Researcher: The target is a DUF3237 domain-containing protein from Sphingomonadales.

Target sequence: MMMMDFSTQDMPSPDLEEAFRVTLVFGATADVGRLATGGARTVRPVTGGRIDGARLRGMIVSGSETSLTRLDGVTTAELSYLIQTEDGAIVRMTGMGVTSDCRRADDQSFDGMRMTIMFEVDEQSSHAWLATRAFIAERPRDSDTSIIMQIV

Starting binder: HSFFNRNFRRLLRSARRYIRRLRQRGRFSAAPSSSQQRFIDMLLDMLQMFPDAKFDFDDFDDFDDLRDLMDLLRRLRRQ

Here is the predicted structure of the unmutated complex.
């Protein structure tokens, strides 16, 4: 007996497809302190790491994560990493992150940081496709590894 | 503008397209897939970066559509 269920294929949806894993090595956390504009600022230099995926592999050369913890307890972050690919190209990875709300009574609640990710690379590079795609990422709490997903 | 970077704007456009298609097909009562749920959760978390945001976006003509998107995402998340 053969059966096709075309009703499950009618509805378009955004799909998340894993594209890369980024593992970071952080240096010592620098505490800027409480800001007059509100919140507490910290900065974590990135001193090393790797990016691994089917279409790109490379090393994290340098970077930083600059976090702001607001009075309401939400932490936001600005991310900036410099990548050298295996074939020698230079790629800049940037993003904005936010801590998830882990207080939901849901077994599947994510606990960690969620990020939007952007890449910059020379337009003539074989990696130029990175700049034309939308990326979102998750890093579980207490992890050094982010899963970067393409929105397809 | 630091409030909306290019990647976040792409995210919003993808979400708007998704909701628009659900409205056209009358599928709002259908439970989201695990991939759709993850996308909704990520988008709602990222909107927390802008707790007092005015939804007056220069790049978007449909200001009311974004508010509708946020409300619908919250309803879908609770499903």
């Amino acid at each position: 007996m053969m059966m096709m269920d075309f009703s499950t294929q009618d509805m378009p949806s955004p799909d998340l497809e894993e594209a890369f894993r980024v593992t970071l090595v952080f240096g010592a956390t620098a505490d800027v302190g409480r800001l007059a504009t509100g919140g507490a600022r910290t900065v974590r230099p990135v001193t090393g790491g790797r990016i691994d995926g089917a279409r790109l592999r490379g090393m994290i050369v340098s970077g930083s994560e600059t976090s702001l913890t607001r009075l309401d307890g939400v932490t936001t972050a600005e991310l900036s990493y410099l990548i050298q690919t295996e074939d020698g190209a230079i790629v800049r990875m940037t993003g904005m992150g936010v801590t998830s709300d882990c207080r939901r009574a849901d077994d599947q609640s994510f606990d960690g940081m969620r990020m939007t990710i952007m890449f910059e690379v020379d337009e003539q590079s074989s990696h130029a496709w990175l700049a034309t795609r939308a990326f979102i990422a998750e890093r579980p709490r207490d992890s050094d590894t982010s899963i970067i997903m393409q929105i397809v | 503008h630091s409030f909306f970077n290019r990647n976040f704007r792409r995210l919003l456009r993808s979400a708007r397209r998704y909701i628009r298609r659900l409205r056209q097909r009358g599928r709002f009562s259908a439970a989201p897939s695990s991939s759709q749920q993850r996308f909704i959760d990520m988008l709602l978390d990222m909107l927390q970066m802008f707790p007092d945001a005015k939804f007056d976006f220069d790049d978007f003509d449909d200001f009311d559509d974004l508010r509708d998107l946020m409300d619908l995402l919250r309803r879908l998340r609770r499903q």

Modeller: However believable they seem, all the structures and binding effects here are computed, not measured.

Researcher: What does F3V+R27A+D45P do to the binder?

Modeller: Predicted binding is reduced. Binder D45, in helix 2, lay against target S100 and formed a salt bridge with R114, while F3 grazed target M96 and loop residue R27 had no lasting partner. The candidate has no reliable placement. Proline removes the charge and may distort the helix, but its effect cannot be separated from the others.

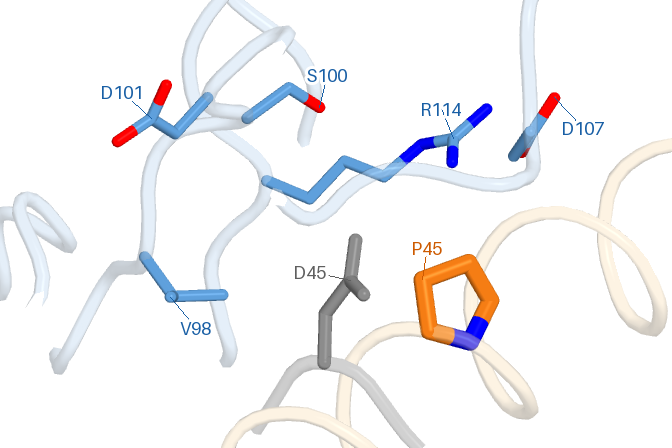
D45P near target S100 and R114, with the old side chain gray, the new one orange and target residues blue. Dashes in these pictures mark polar contacts in a single prediction; the discussion ignores those that don't recur across predictions.

Researcher: And D52L, in a loop?

Modeller: Predicted binding is unchanged. Neither side chain engages the target, and a backbone hydrogen bond from binder Q48 to target R70 disappears at no apparent cost. The starting design remains the baseline.

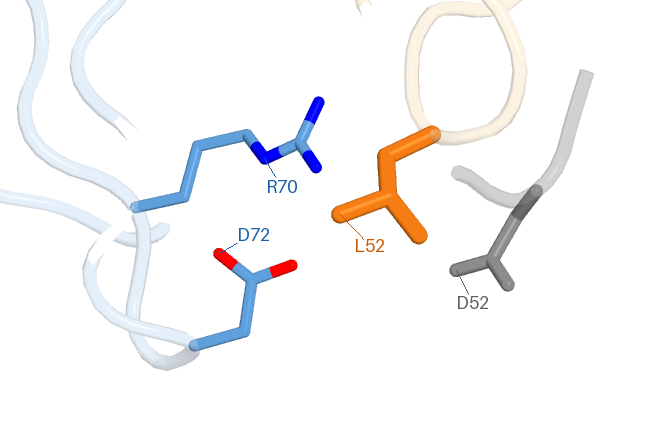
D52L with target R70 and D72, the old binder overlaid on the new pose.

Researcher: What about R10S, in helix 1?

Modeller: The modelled interaction stays about as strong. Arginine hydrogen-bonded to the backbone of target A131 and R133, whereas the short serine only brushes A134. Those bonds seem dispensable, but the substitution is not kept.

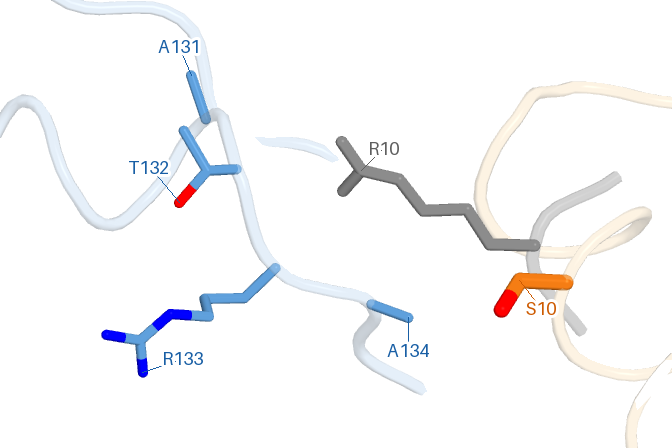
R10S beside target A131, R133 and A134.

Researcher: How does M42I, in helix 2, fare?

Modeller: It is predicted to stabilize the complex and becomes the baseline. Isoleucine keeps methionine's contacts with target R114, I136 and E138 but gives up M149. Elsewhere, binder N7 gains a hydrogen bond to target T116, and binder Q36 stops resting on target S13. A compact, less flexible side chain may suit this patch of strands.

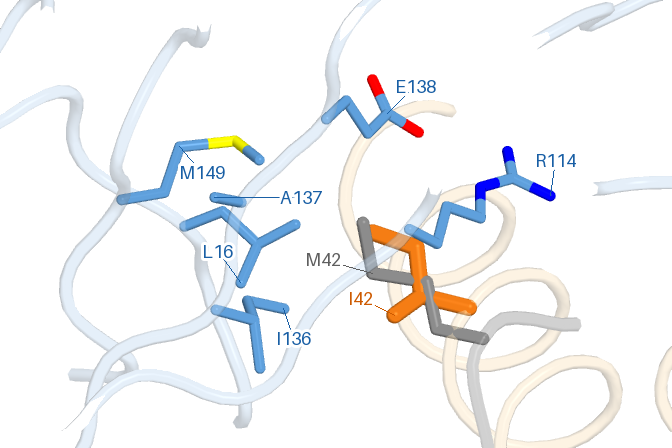
M42I among target R114, I136, E138 and M149.

Researcher: What comes of R25Q+F28A?

Modeller: Predicted binding holds level, so the baseline stays. Binder R25, in helix 1, leaned on target M11, and glutamine only skims M11 and P12. Loop position 28 has no persistent partner in either form.

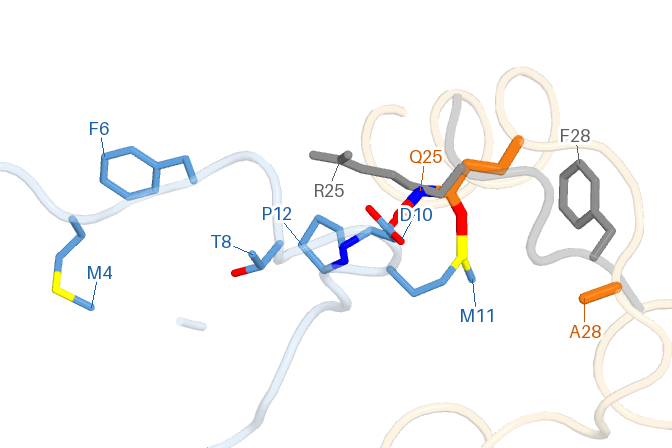
R25Q+F28A near target M11 and P12.

Researcher: And Q24R, in helix 1?

Modeller: The modelled interaction is no different, and the baseline holds. Neither residue settles against the target, so the added charge presumably has nothing to pair with.

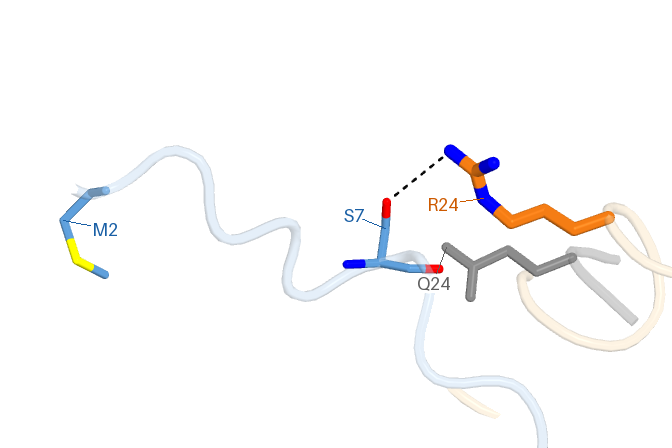
Q24R with target M2 and S7.

Researcher: What happens with M46I, in helix 2?

Modeller: Predicted binding is essentially unchanged. Methionine lay across target V98, R114, M115 and T116. The shorter isoleucine meets them only lightly, and binder N7 loses its hydrogen bond to T116. These losses appear tolerable, though the baseline keeps methionine.

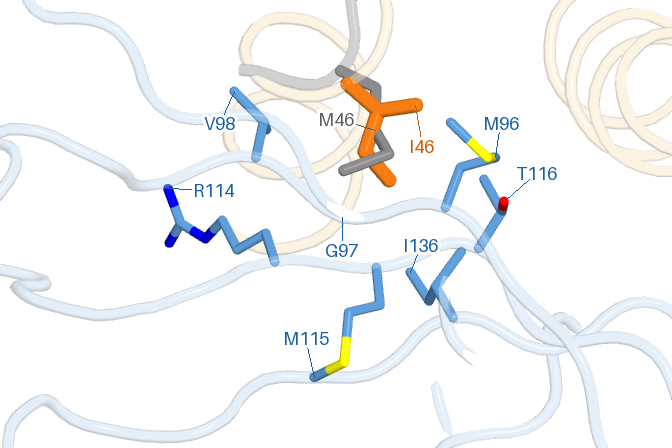
M46I facing target V98, R114, M115 and T116.

Researcher: How about Q48Y, in the same helix?

Modeller: The modelled interaction gets weaker, and it is dropped. Tyrosine finds no stable partner, and the backbone hydrogen bond to target R70 is gone. D52L lost that bond without penalty, so the contacts do not fully explain this.

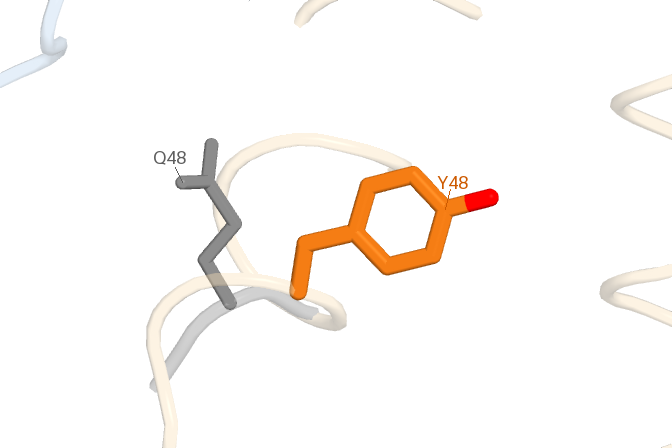
Q48Y, with the old binder overlaid on the new pose and no target residue close enough to draw.

Researcher: What does R77K do in helix 3?

Modeller: It leaves predicted binding where it was, so arginine stays. Arginine formed a salt bridge with target D107 but sat near the likewise positive R104. Lysine engages neither, so the lost attraction and repulsion may cancel. Binder N7 also lets go of target T116.

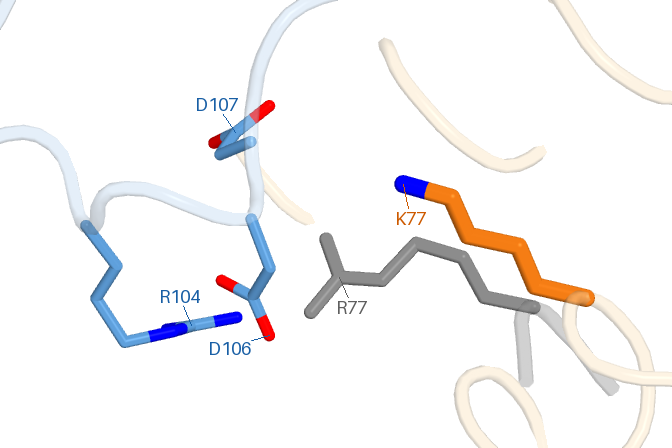
R77K near target R104, D106 and D107.

Researcher: What is the result of N7M+M46L+D52L?

Modeller: Predicted binding is improved, and all three enter the baseline. In helix 1, methionine trades asparagine's hydrogen bond to target T116 for broader packing, adding G95 and M96 to T116 and M118. Binder L46 keeps target M115 and T116 but releases V98 and R114, and L52 stays clear of the target. Binder F39 gains target I136, while binder M49 leaves target M96. Better nonpolar coverage of the strands is a plausible cause. D52L alone was neutral, but neither of the others is isolated.

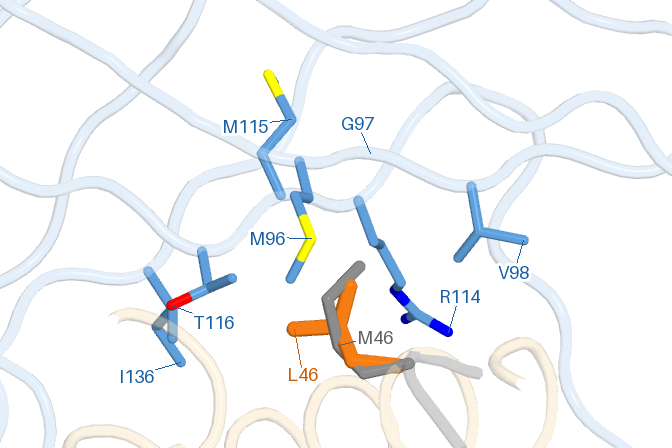
M46L beside target V98, R114, M115 and T116.

Researcher: And D41E+L46M, both in helix 2?

Modeller: The modelled interaction gets much weaker, so the baseline stands. Binder D41 had only grazed target R114, and L46 sat against target M115 and T116. Now no dependable pose emerges. Earlier baselines accommodated M46, so methionine is no obvious culprit, and the contacts leave the large drop unexplained.

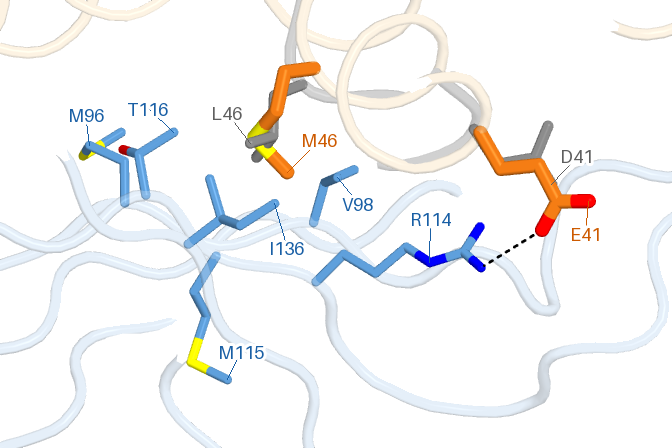
D41E+L46M near target R114, M115 and T116.

Researcher: How does F4Y+F8W+L46F turn out?

Modeller: It is predicted to destabilize the complex and is set aside. In helix 1, Y4 keeps target M96 but loses phenylalanine's contact with E78, and W8 only skims M96, where F8 rested. Binder F46 adds target V98 and R114, and binder F50 reaches target T76. The larger side chains may fit less well despite those gains, though none can be blamed individually.

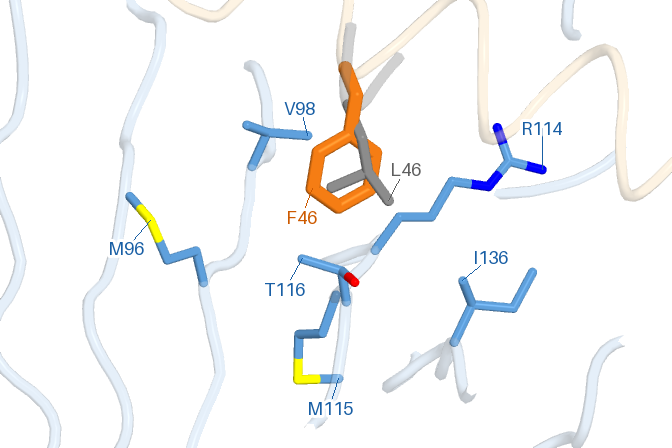
L46F among target V98, R114, M115 and T116.

Researcher: What about F39L, in helix 2?

Modeller: The modelled interaction gets stronger, making this the baseline. Leucine retains target L16 and I151 and exchanges I136 for D15. Binder L46 now reaches target I136 and R114. Removing the ring may let the helix settle more snugly on this largely hydrophobic patch.

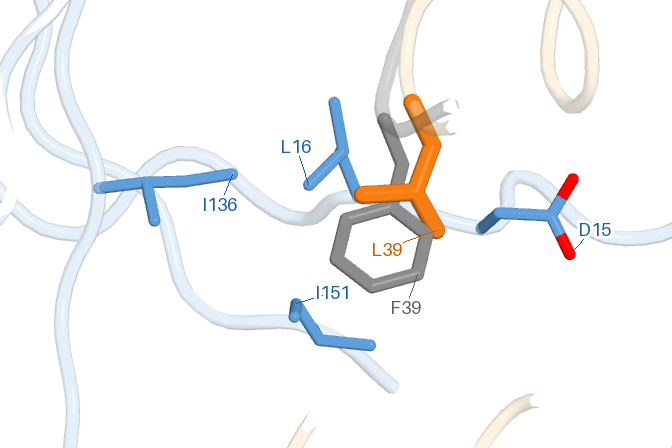
F39L among target D15, L16, I136 and I151.

Researcher: And D41E+I42V+F50S?

Modeller: Predicted binding is sharply reduced, and the baseline is retained. The binder shifts. Position 41 moves its salt bridge from target R104 to R114, and V42 keeps isoleucine's partners. In the loop, serine loses F50's contact with target M96. Binder M7 also leaves M96, and binder R6 loses a salt bridge to target E120, despite new contacts from helix 2. Uncovering M96 may be costly, but D41E features in both large drops so far and is also suspect.

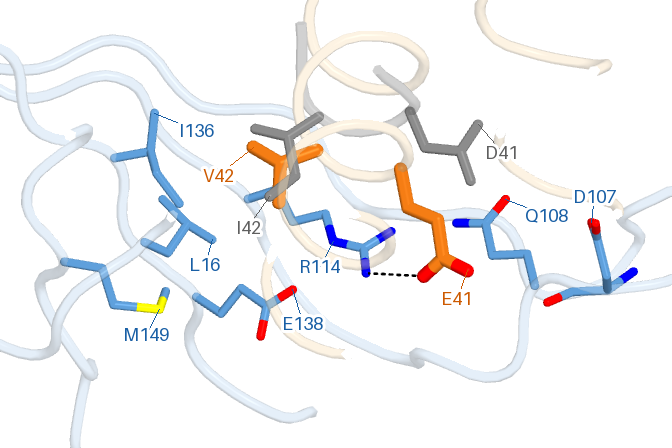
D41E+I42V near target R114, I136 and E138.

Researcher: What does S35P+L46M give?

Modeller: A weaker modelled interaction, so neither is kept. Binder S35, in helix 2, hydrogen-bonded to target D15, including its backbone, and proline has no donor to replace it. Binder M46 exchanges target I136 for V98. Binder Q36 gains target D15, while binder R6 leaves target M118. The lost hydrogen bonding could matter, as could the loss of leucine.

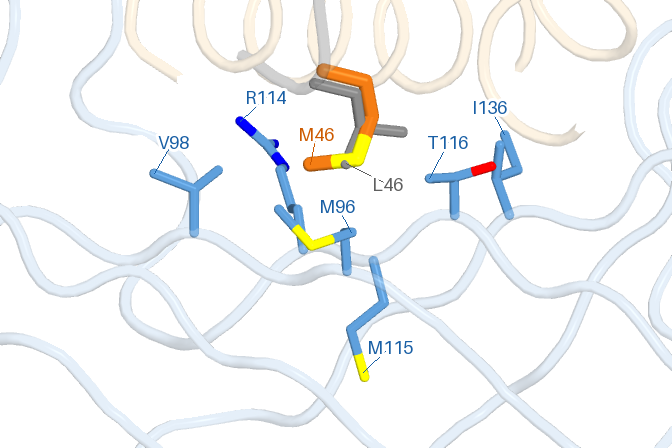
L46M beside target V98, R114, T116 and I136.

Researcher: And L46D by itself?

Modeller: It is predicted to destabilize the complex severely, and leucine stays. Leucine nestled against target R114, M115, T116 and I136, whereas aspartate yields no trustworthy pose. Even with R114 nearby, burying a charge here probably costs too much lost hydration.

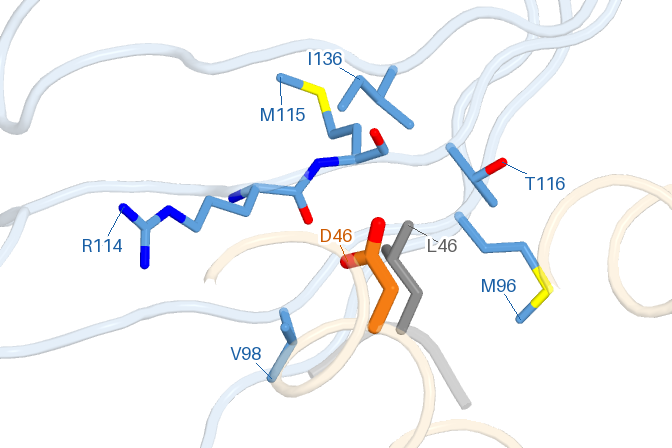
L46D facing target R114, M115, T116 and I136.

Researcher: What happens with Y18W+L22F, in helix 1?

Modeller: Predicted binding is improved, and both are carried forward. The pose shifts. Tyrosine touched target D15 and I151, while tryptophan lies along the target loop from M11 to P14 and hydrogen-bonds to the backbone of P12 and S13. Position 22 stays away from the target. Binder M7, L11 and S14 gain target I117, T116 and I151 respectively, although binder R10, R21 and L46 shed contacts. The broad indole, with its hydrogen-bond donor, plausibly suits this loop, but F22 could contribute indirectly.

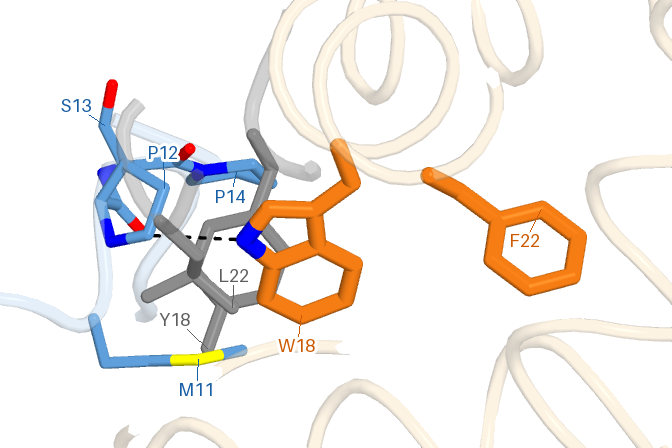
Y18W+L22F with target M11, P12, S13 and P14, the old binder overlaid on the new pose.

Researcher: Which design is best overall?

Modeller: That last candidate, which carries N7M+Y18W+L22F+F39L+M42I+M46L+D52L. Its predicted binding is greatly improved over the start, and its interface is modelled with confidence.

Final binder: HSFFNRMFRRLLRSARRWIRRFRQRGRFSAAPSSSQQRLIDILLDLLQMFPLAKFDFDDFDDFDDLRDLMDLLRRLRRQ

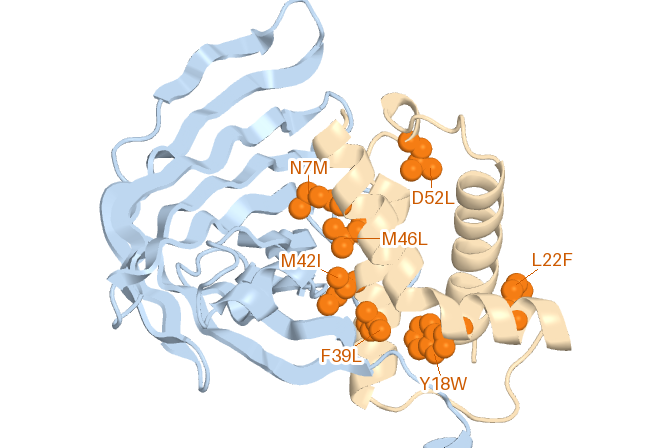
The final complex, with the target pale blue, the binder pale orange and side chains that differ from the start as orange spheres.

Researcher: So what does this target want from a binder?

Modeller: The predictions favor nonpolar coverage of its strands by moderately sized side chains. On binder helix 2, that means leucine at 39 against target L16 and I151, isoleucine at 42 against R114, I136 and E138, and leucine at 46 against M115 and T116. Binder F3, F4, M7 and F50 gather around target M96, and W18 covers the target loop from M11 to P14. Support is clearest for L39 and I42, whose substitutions were made singly.

Polar contacts complete the modelled interface: binder S35 with target D15, binder R38 with target E138, and binder D45 with target R104 and R114. Binder positions 10, 24, 25, 52 and 77 tolerated their substitutions.

The predictions argue against aspartate at 46 and tyrosine at 48. With less certainty, since these came in combinations, they also disfavor proline at 35 or 45, glutamate at 41, serine at 50, and larger aromatic side chains at 4, 8 and 46.